Scientist: The target is a type II toxin-antitoxin system RelE/ParE family toxin from Gammaproteobacteria: MSSKYKIRKKALMDLEKIWLYTFNHWGVEQADDYVRLITDKFEWLAENPKAGQPRHEIKSGYLSALAGSHLIFYKLTRHQPDIVSVIHQKADISSRVGSPKEKFLP

The starting antibody Fv, numbered sequentially along each chain, is: VH: QVQLVQSGAEVKKPGSSVKVSCKASGYTFTSYAIHWVRQAPGQGLEWMGIINPKLGFAYYNQRFKGRVTITADESTSTAYMELSSLRSEDTAVYYCARDGPGRSPLAYWGQGTLVTVSS VL: DIVMTQTPLSLSVTPGQPASISCRSSQSLLDKLDEENLHWYLQKPGQSPQLLIYKASNRASGVPDRFSGSGSGTDFTLKISRVEAEDVGVYYCMQSLEASYTFGQGTKLEIK

A model of the two together, with the target as the first chain:
């Protein structure tokens, strides 16, 4: 019984940035351990696909789940998580008042 | 017993590329990062980069300006370092190395691979 | 990049006498886990480097107890209490606080 998830290029790039940041600040063991904590959560979501917090305010069908200091954003295709992005919880603009739409645009 | 066995010496022309291999044994290959370090003749040690072989994430010393690519093949327990656009100053012994227990960096070293770049 | 400066660059020692090598970093190597990210390597003639001391003061497996490391922050010292003929080679300090990792210039130890 193989639990599976898909990981989009954006999410893999997010993980790489997290690994590099952690590596530069705390060294390689901490970086590997932290990324493993996040990827273990991907596997957990594959077995618990509906466990995430619905995030309709971002996009219909999106869910989020916390792993460490980061939110995993995903959607489901027939019980398979499709991992869309991994962002720091403090960078989650949908949960913060004053979304940065203030930029004047012509 | 942790062992890192590297490919043999190479002679290359300027402008070409070289790919050095590092076959690991005696441990679970994907559990430890692999580093690459080089040493020009009569010179000191220069760190080139690191790869996490489980996920394929690599970080490079910026001095190489994108000329270095580090990869890993889990199925053969082998890491690779490719250096492109070779110049005579790239003549060096190239080492792979793995971290050791207790956060001891670069505790296990390959035997080194001499790459000679000459016209 | 963190600059690592070794002194002396060359050392000639009578067998049985002590030797001392200094390494100074351009910034503190102390991390958030209170560990000093300074390490020492020996490269014997014709060989790959080998780890001697990690985290400033911990001897790697198989390293004789005549080797010791000390220091903190930006100043570190490797000491050999009694130099033997097998200790000939080039000694490097290296920092692992930040990538890119950087080495000192090396200290060549010779026997008089």
């Amino acid at each position: 019984m193989s639990s599976k998830y898909k990981i989009r290029k954006k999410a893999l790039m997010d993980l790489e940035k997290i690994w590099l940041y952690t590596f530069n600040h705390w060294g390689v063991e901490q970086a590997d351990d932290y990324v493993r904590l996040i990827t273990d959560k991907f596997e957990w979501l594959a077995e618990n696909p509906k466990a995430g917090q619905p995030r309709h305010e971002i996009k219909s069908g999106y869910l989020s789940a916390l792993a460490g200091s980061h939110l995993i954003f995903y959607k489901l295709t027939r019980h398979q998580p499709d991992i869309v992005s991994v962002i720091h919880q403090k960078a989650d603009i949908s949960s913060r008042v004053g979304s940065p739409k203030e930029k004047f645009l012509p | 017993q942790v062992q890192l066995v590297q490919s043999g010496a190479e002679v290359k022309k300027p402008g070409s590329s070289v790919k050095v291999s590092c076959k690991a044994s005696g441990y679970t290959f994907t559990s430890y990062a692999i580093h690459w370090v080089r040493q020009a003749p009569g010179q000191g040690l220069e760190w080139m980069g690191i790869i996490n072989p489980k996920l394929g994430f690599a970080y490079y010393n910026q001095r190489f300006k994108g000329r270095v690519t580090i990869t890993a093949d889990e199925s053969t327990s082998t890491a690779y370092m490719e250096l492109s656009s070779l110049r005579s100053e790239d003549t060096a012994v190239y080492y792979c190395a793995r971290d050791g227990p207790g956060r001891s960096p670069l505790a296990y070293w390959g035997q080194g691979t001499l790459v000679t770049v000459s016209s | 990049d963190i600059v690592m400066t070794q002194t002396p660059l060359s050392l000639s020692v009578t067998p049985g006498q002590p030797a001392s090598i200094s390494c100074r970093s351009s910034q503190s190597l102390l991390d958030k886990l209170d560990e000093e990210n300074l390490h020492w390597y020996l490269q014997k003639p014709g060989q790959s480097p080998q780890l001697l001391i990690y985290k400033a003061s911990n001897r790697a497996s198989g390293v004789p107890d005549r080797f010791s490391g000390s220091g903190s922050g930006t100043d570190f010292t490797l000491k050999i209490s009694r130099v033997e003929a097998e200790d000939v080679g080039v000694y490097y300090c290296m920092q692992s606080l930040e990538a890119s990792y950087t080495f000192g210039q090396g200290t060549k130890l010779e026997i008089k």

All structures and outcomes here come from computed predictions, not from measurements.

What happens with VL Tyr101Val?

Colleague: The tyrosine, in CDR-L3, only grazes target Phe23. The swap is predicted to diminish binding, so the starting Fv remains the working design. No reliable bound arrangement emerges, and the ring may matter more than its faint contact suggests.

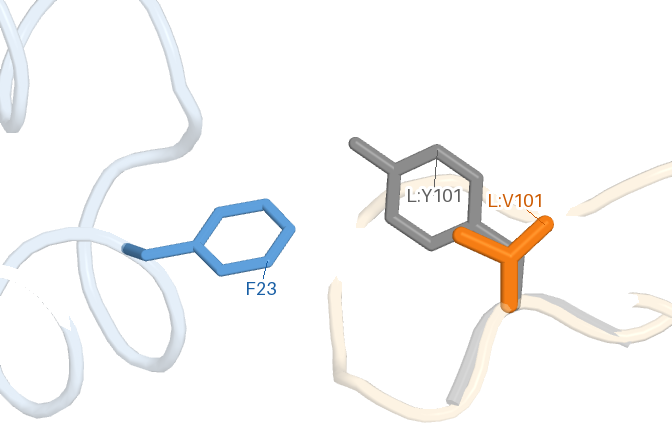
VL Tyr101Val is overlaid on the earlier pose near target Phe23, with the old side chain gray, the new one orange and the target blue. Dashes in these pictures mark polar contacts in a single prediction; the text goes by what most predictions agree on, which may be fewer bonds.

Scientist: What about VH Tyr59Val/VL Lys55Arg?

Colleague: VH Tyr59, in CDR-H2, rests against target Trp19, Leu20 and Phe23, while VL Lys55, in CDR-L2, makes no lasting contact. The predicted effect is positive, and both swaps enter the working design. Valine keeps target Trp19 and Phe23, and VL Leu33 gains packing against target Trp26 and Gln30. A smaller side chain may let the Fv settle differently, though this design cannot separate the two swaps.

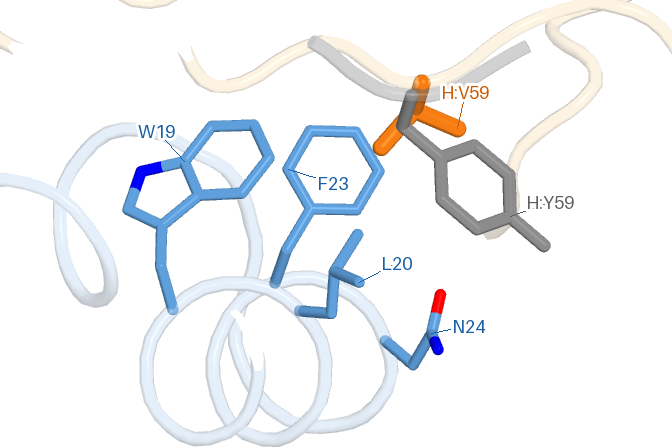
VH Tyr59Val is shown with target Trp19, Leu20, Phe23 and Asn24.

Scientist: How does VH Pro53Thr fare?

Colleague: This CDR-H2 proline has no consistent contact with the target. Threonine is predicted to boost binding and is carried forward. It has no consistent contact either, so contacts do not explain the gain. Releasing proline's backbone constraint might help the loop position its other residues.

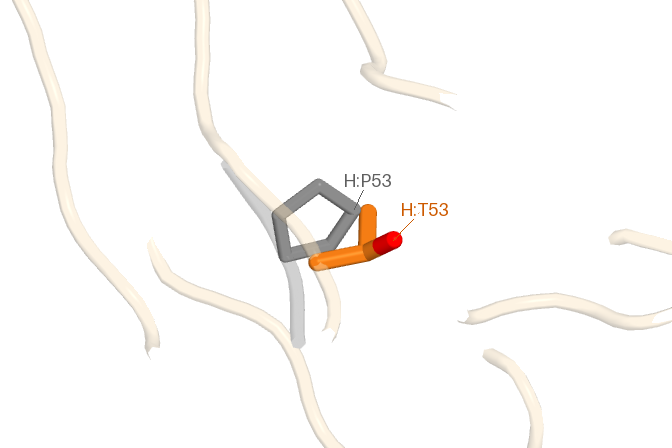
VH Pro53Thr is shown with no target residue close enough to draw.

Scientist: And VH Arg103Tyr?

Colleague: The arginine, in CDR-H3, lies against target Glu29 and hydrogen-bonds to it through its backbone. The predicted effect is negative, so arginine stays. Tyrosine keeps the packing and gains a hydrogen bond to target Asp33, but loses the backbone bond. A positive side chain probably suits this acidic patch better.

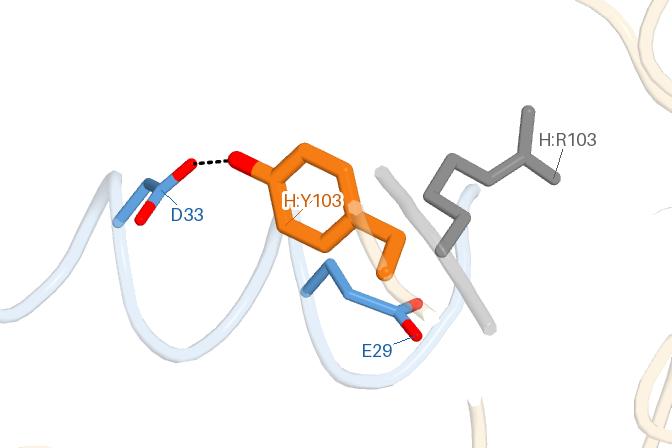
VH Arg103Tyr appears beside target Glu29 and Asp33.

Scientist: What does VL Tyr101His do?

Colleague: In the working design, the tyrosine brushes target Phe23 and Val28. Histidine is predicted to diminish binding sharply and is dropped. It does pack against target Phe23, so the contacts leave the loss unexplained. Since valine also falls short, the larger tyrosine ring may support the surrounding loops.

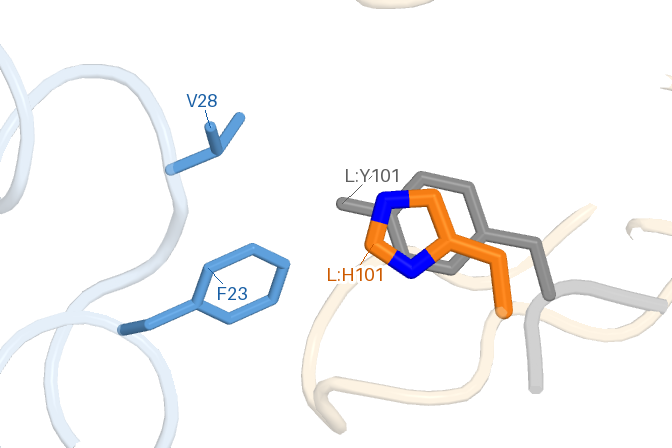
VL Tyr101His is shown with target Phe23 and Val28.

Scientist: What about VH Leu55Asn?

Colleague: This CDR-H2 leucine lightly touches target Leu15, Val35 and Thr39. The predicted effect is strongly negative, and leucine is retained. The variant has no dependable placement on the target. A polar amide is plausibly a poor match for this largely nonpolar patch.

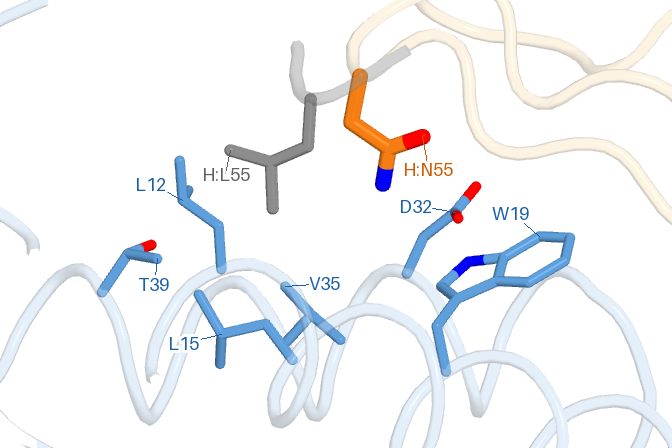
VH Leu55Asn appears among target Leu12, Leu15, Trp19, Asp32, Val35 and Thr39.

Scientist: And VH Leu55Arg at the same position?

Colleague: It replaces the same light contacts with target Leu15, Val35 and Thr39. Arginine is predicted to diminish binding greatly, leaving the working design unchanged. Again the complex is too uncertain to assign contacts. Although target Asp32 is nearby, a long, charged side chain may be costly to bury here.

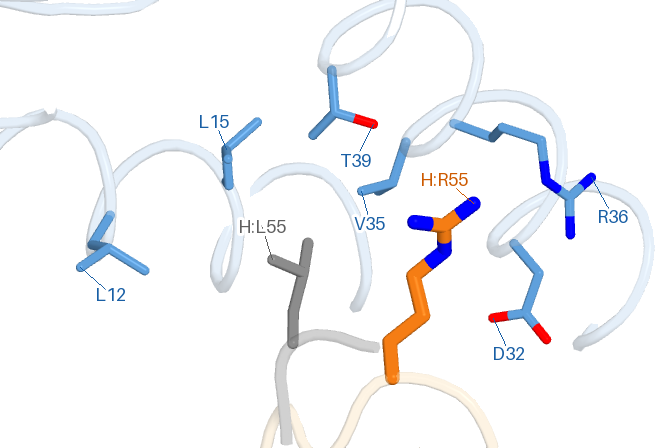
VH Leu55Arg is drawn with target Leu12, Leu15, Asp32, Val35, Arg36 and Thr39.

Scientist: What comes of VH Ala33Pro?

Colleague: The alanine, in CDR-H1, just reaches target Val28 and Asp32. The swap is predicted to boost binding and joins the working design. Proline packs against target Val28, so its compact ring may fill a small gap while also steadying the loop.

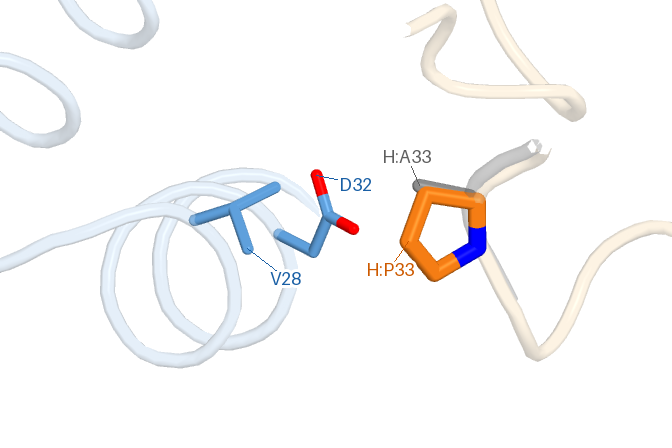
VH Ala33Pro is shown near target Val28 and Asp32.

Scientist: How about VH Pro33Met/Asn52Arg?

Colleague: The proline sits against target Val28, and the asparagine, in CDR-H2, contacts target Trp19 and hydrogen-bonds to Asp32. Together the swaps have a negative predicted effect, and neither is kept. Methionine reaches target Trp19, Val28 and Asp32. Arginine packs against target Trp19 and Val35 and forms a salt bridge with Asp32, but lies near the like-charged Arg36.

Elsewhere, VH Leu55 trades target Val35 for Leu12, VH Ile50 loses target Val28, and VL Lys32 gains a hydrogen bond to the backbone of target His25. Crowding or repulsion may outweigh the additions, with neither swap singled out.

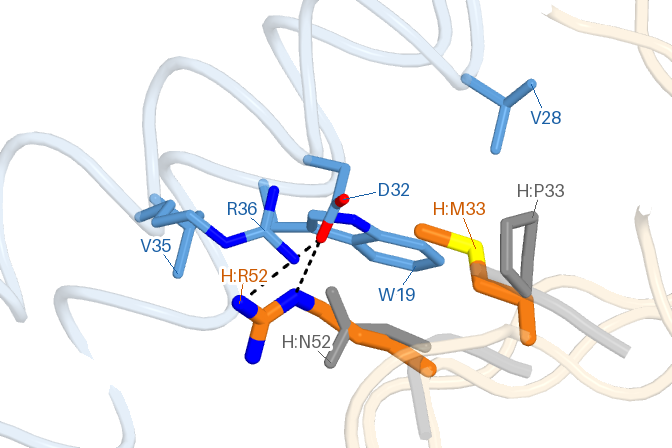
VH Pro33Met/Asn52Arg appears with target Trp19, Val28, Asp32, Val35 and Arg36.

Scientist: What happens with VH Leu55Val/Ala58Ile?

Colleague: The leucine now rests on target Val35, and the alanine, also in CDR-H2, skims target Trp19. This design is predicted to diminish binding substantially and is set aside. It yields no trustworthy pose. Valine may be too short or isoleucine too bulky, but their effects cannot be separated.

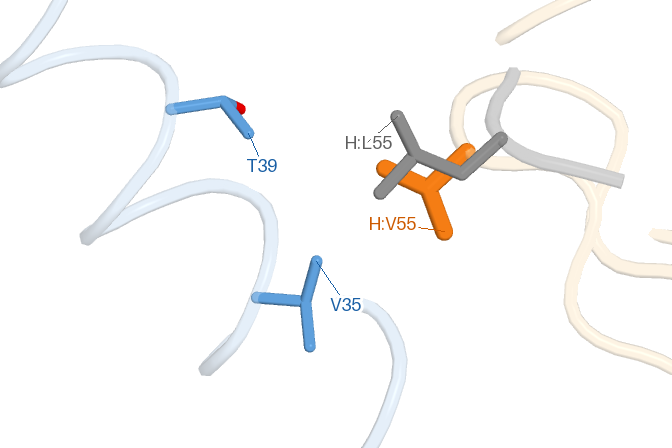
VH Leu55Val is overlaid on the earlier pose beside target Val35 and Thr39.

Scientist: And VH Ser31Phe/Phe57Val?

Colleague: VH Ser31, in CDR-H1, grazes target Arg36, while VH Phe57, in CDR-H2, covers target Leu12, Leu15, Glu16 and Trp19. The predicted effect is negative, so the working design stands.

The new phenylalanine's backbone hydrogen-bonds to target Arg36, and valine contacts target Glu16, Trp19 and Leu20. VH Leu55 gains target Leu15 and Trp19, and VL Lys32 bonds to the backbone of target His25. These additions may not make up for the lost ring's reach along the helix, although either swap could be responsible.

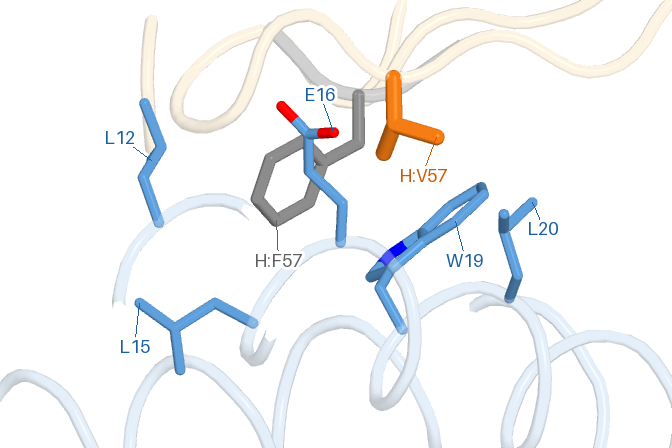
VH Phe57Val is shown with target Leu12, Leu15, Glu16, Trp19 and Leu20.

Scientist: What does VH Lys54Leu do?

Colleague: This CDR-H2 lysine has no persistent partner on the target. Predicted binding is essentially unchanged, and lysine stays. Leucine brushes target Arg36 and Thr39, and the backbone of VH Thr30 gains a hydrogen bond to target Arg36. These contacts at the edge seem to bring little net benefit.

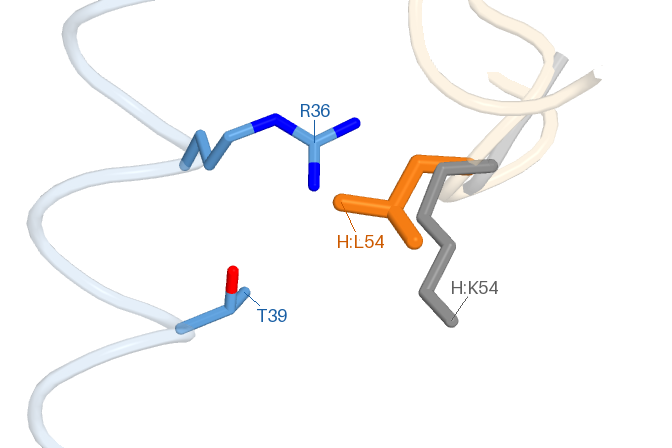
VH Lys54Leu appears beside target Arg36 and Thr39.

Scientist: What about VH Val59Tyr, restoring the original residue?

Colleague: The valine lies against target Trp19 and Phe23. Reverting is predicted to diminish binding, so valine remains. Tyrosine keeps both contacts and adds a hydrogen bond to target Asn24, but VL Leu33 loses target Gln30. This isolates a benefit of valine in the working design, perhaps because its smaller size lets VL approach the target.

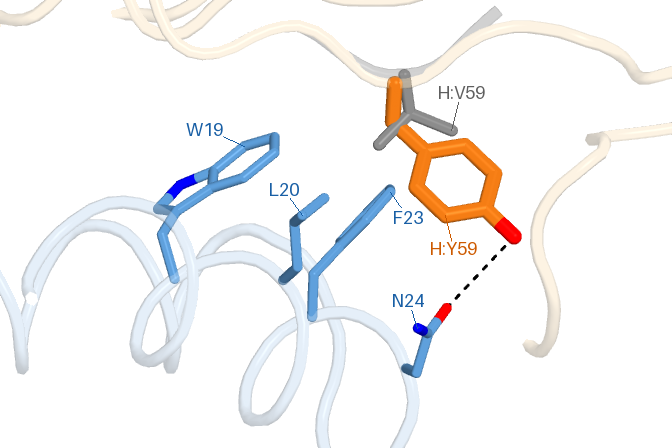
VH Val59Tyr is drawn with target Trp19, Leu20, Phe23 and Asn24.

Scientist: How does VH Phe57Arg fare?

Colleague: The ring spans target Leu12, Leu15, Glu16 and Trp19. Replacing it has a strongly negative predicted effect, and phenylalanine is kept. No convincing pose is found. Arginine could in principle pair with target Glu16, but probably cannot replace a hydrophobic ring against the leucines and tryptophan.

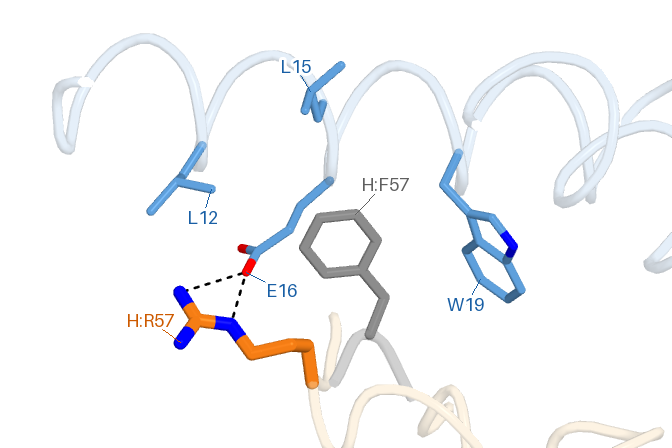
VH Phe57Arg is shown with target Leu12, Leu15, Glu16 and Trp19.

Scientist: And VH Ile50Met/Val59Leu?

Colleague: In CDR-H2, the isoleucine meets target Phe23 and Val28, and the valine meets target Trp19 and Phe23. The pair is predicted to diminish binding markedly and is not adopted. Methionine keeps target Val28 but exchanges Phe23 for Trp19, while leucine keeps valine's partners. VH Arg103 gains a backbone hydrogen bond to target Glu29, and VH Leu55 loses target Val35. Both swaps remain hydrophobic, which suggests that shape matters at one or both positions.

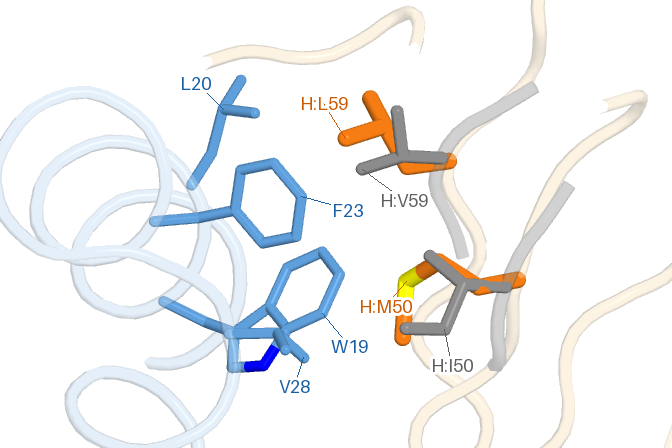
VH Ile50Met/Val59Leu appears with target Trp19, Leu20, Phe23 and Val28.

Scientist: What happens with VH Ser31Glu/Phe57Leu?

Colleague: The serine lightly touches target Arg36, and the phenylalanine lies across target Leu12, Leu15, Glu16 and Trp19. The predicted effect is strongly negative, so neither swap is kept. The pose is too uncertain to show new contacts. Loss of the ring would fit the other designs that replace it, but the glutamate may contribute too.

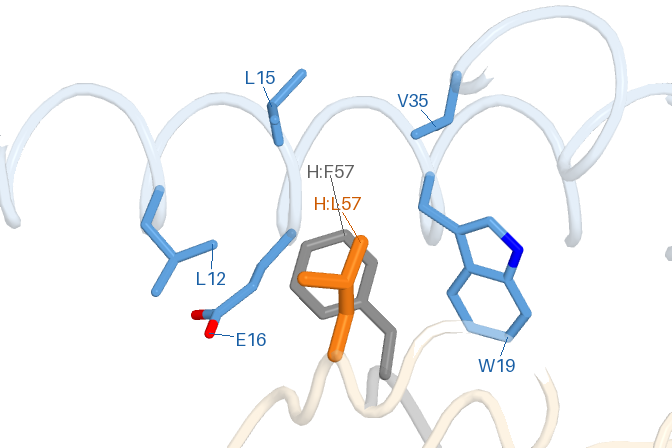
VH Phe57Leu is drawn with target Leu12, Leu15, Glu16, Trp19 and Val35.

Scientist: Which design comes out best overall?

Colleague: The one carrying VH Ala33Pro/Pro53Thr/Tyr59Val and VL Lys55Arg. Together these swaps are predicted to boost binding greatly over the start, and the interface is modelled with confidence.

Its sequence is: VH: QVQLVQSGAEVKKPGSSVKVSCKASGYTFTSYPIHWVRQAPGQGLEWMGIINTKLGFAVYNQRFKGRVTITADESTSTAYMELSSLRSEDTAVYYCARDGPGRSPLAYWGQGTLVTVSS VL: DIVMTQTPLSLSVTPGQPASISCRSSQSLLDKLDEENLHWYLQKPGQSPQLLIYRASNRASGVPDRFSGSGSGTDFTLKISRVEAEDVGVYYCMQSLEASYTFGQGTKLEIK

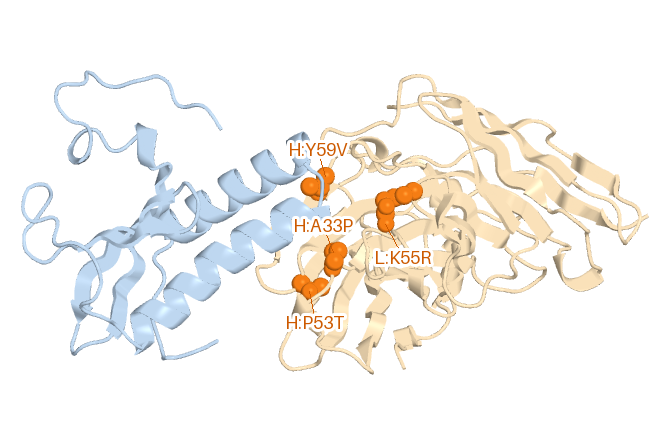
The whole final complex shows the target in pale blue and the binder in pale orange, with side chains that differ from the start as orange spheres.

Scientist: So what does this target want from a binder?

Colleague: The predictions favor closely fitted hydrophobic side chains against its helices, mostly from CDR-H2. That means an aromatic VH Phe57 across target Leu12, Leu15, Glu16 and Trp19, and a nonpolar VH Leu55 on target Val35. Compact side chains sit alongside: VH Val59 on target Trp19 and Phe23, VH Ile50 on target Phe23 and Val28, and VH Pro33 on target Val28.

Around that core, VH Asn52 offers a small hydrogen-bonding partner to target Asp32, and VH Arg103 puts a positive side chain by target Glu29. VL Lys32, Leu33 and Ala99 meet target Trp26, Gln30 and Phe23, respectively. VH Thr53 and VL Tyr101 are favored despite little or no direct contact.

The predictions argue against polar or charged replacements for VH Leu55, removing the ring of VH Phe57, and shrinking VL Tyr101. They also disfavor enlarging the compact core residues, though apart from VH Val59 that evidence comes only from paired swaps. An extra hydrogen bond or salt bridge does not by itself improve predicted binding, especially when existing packing is lost.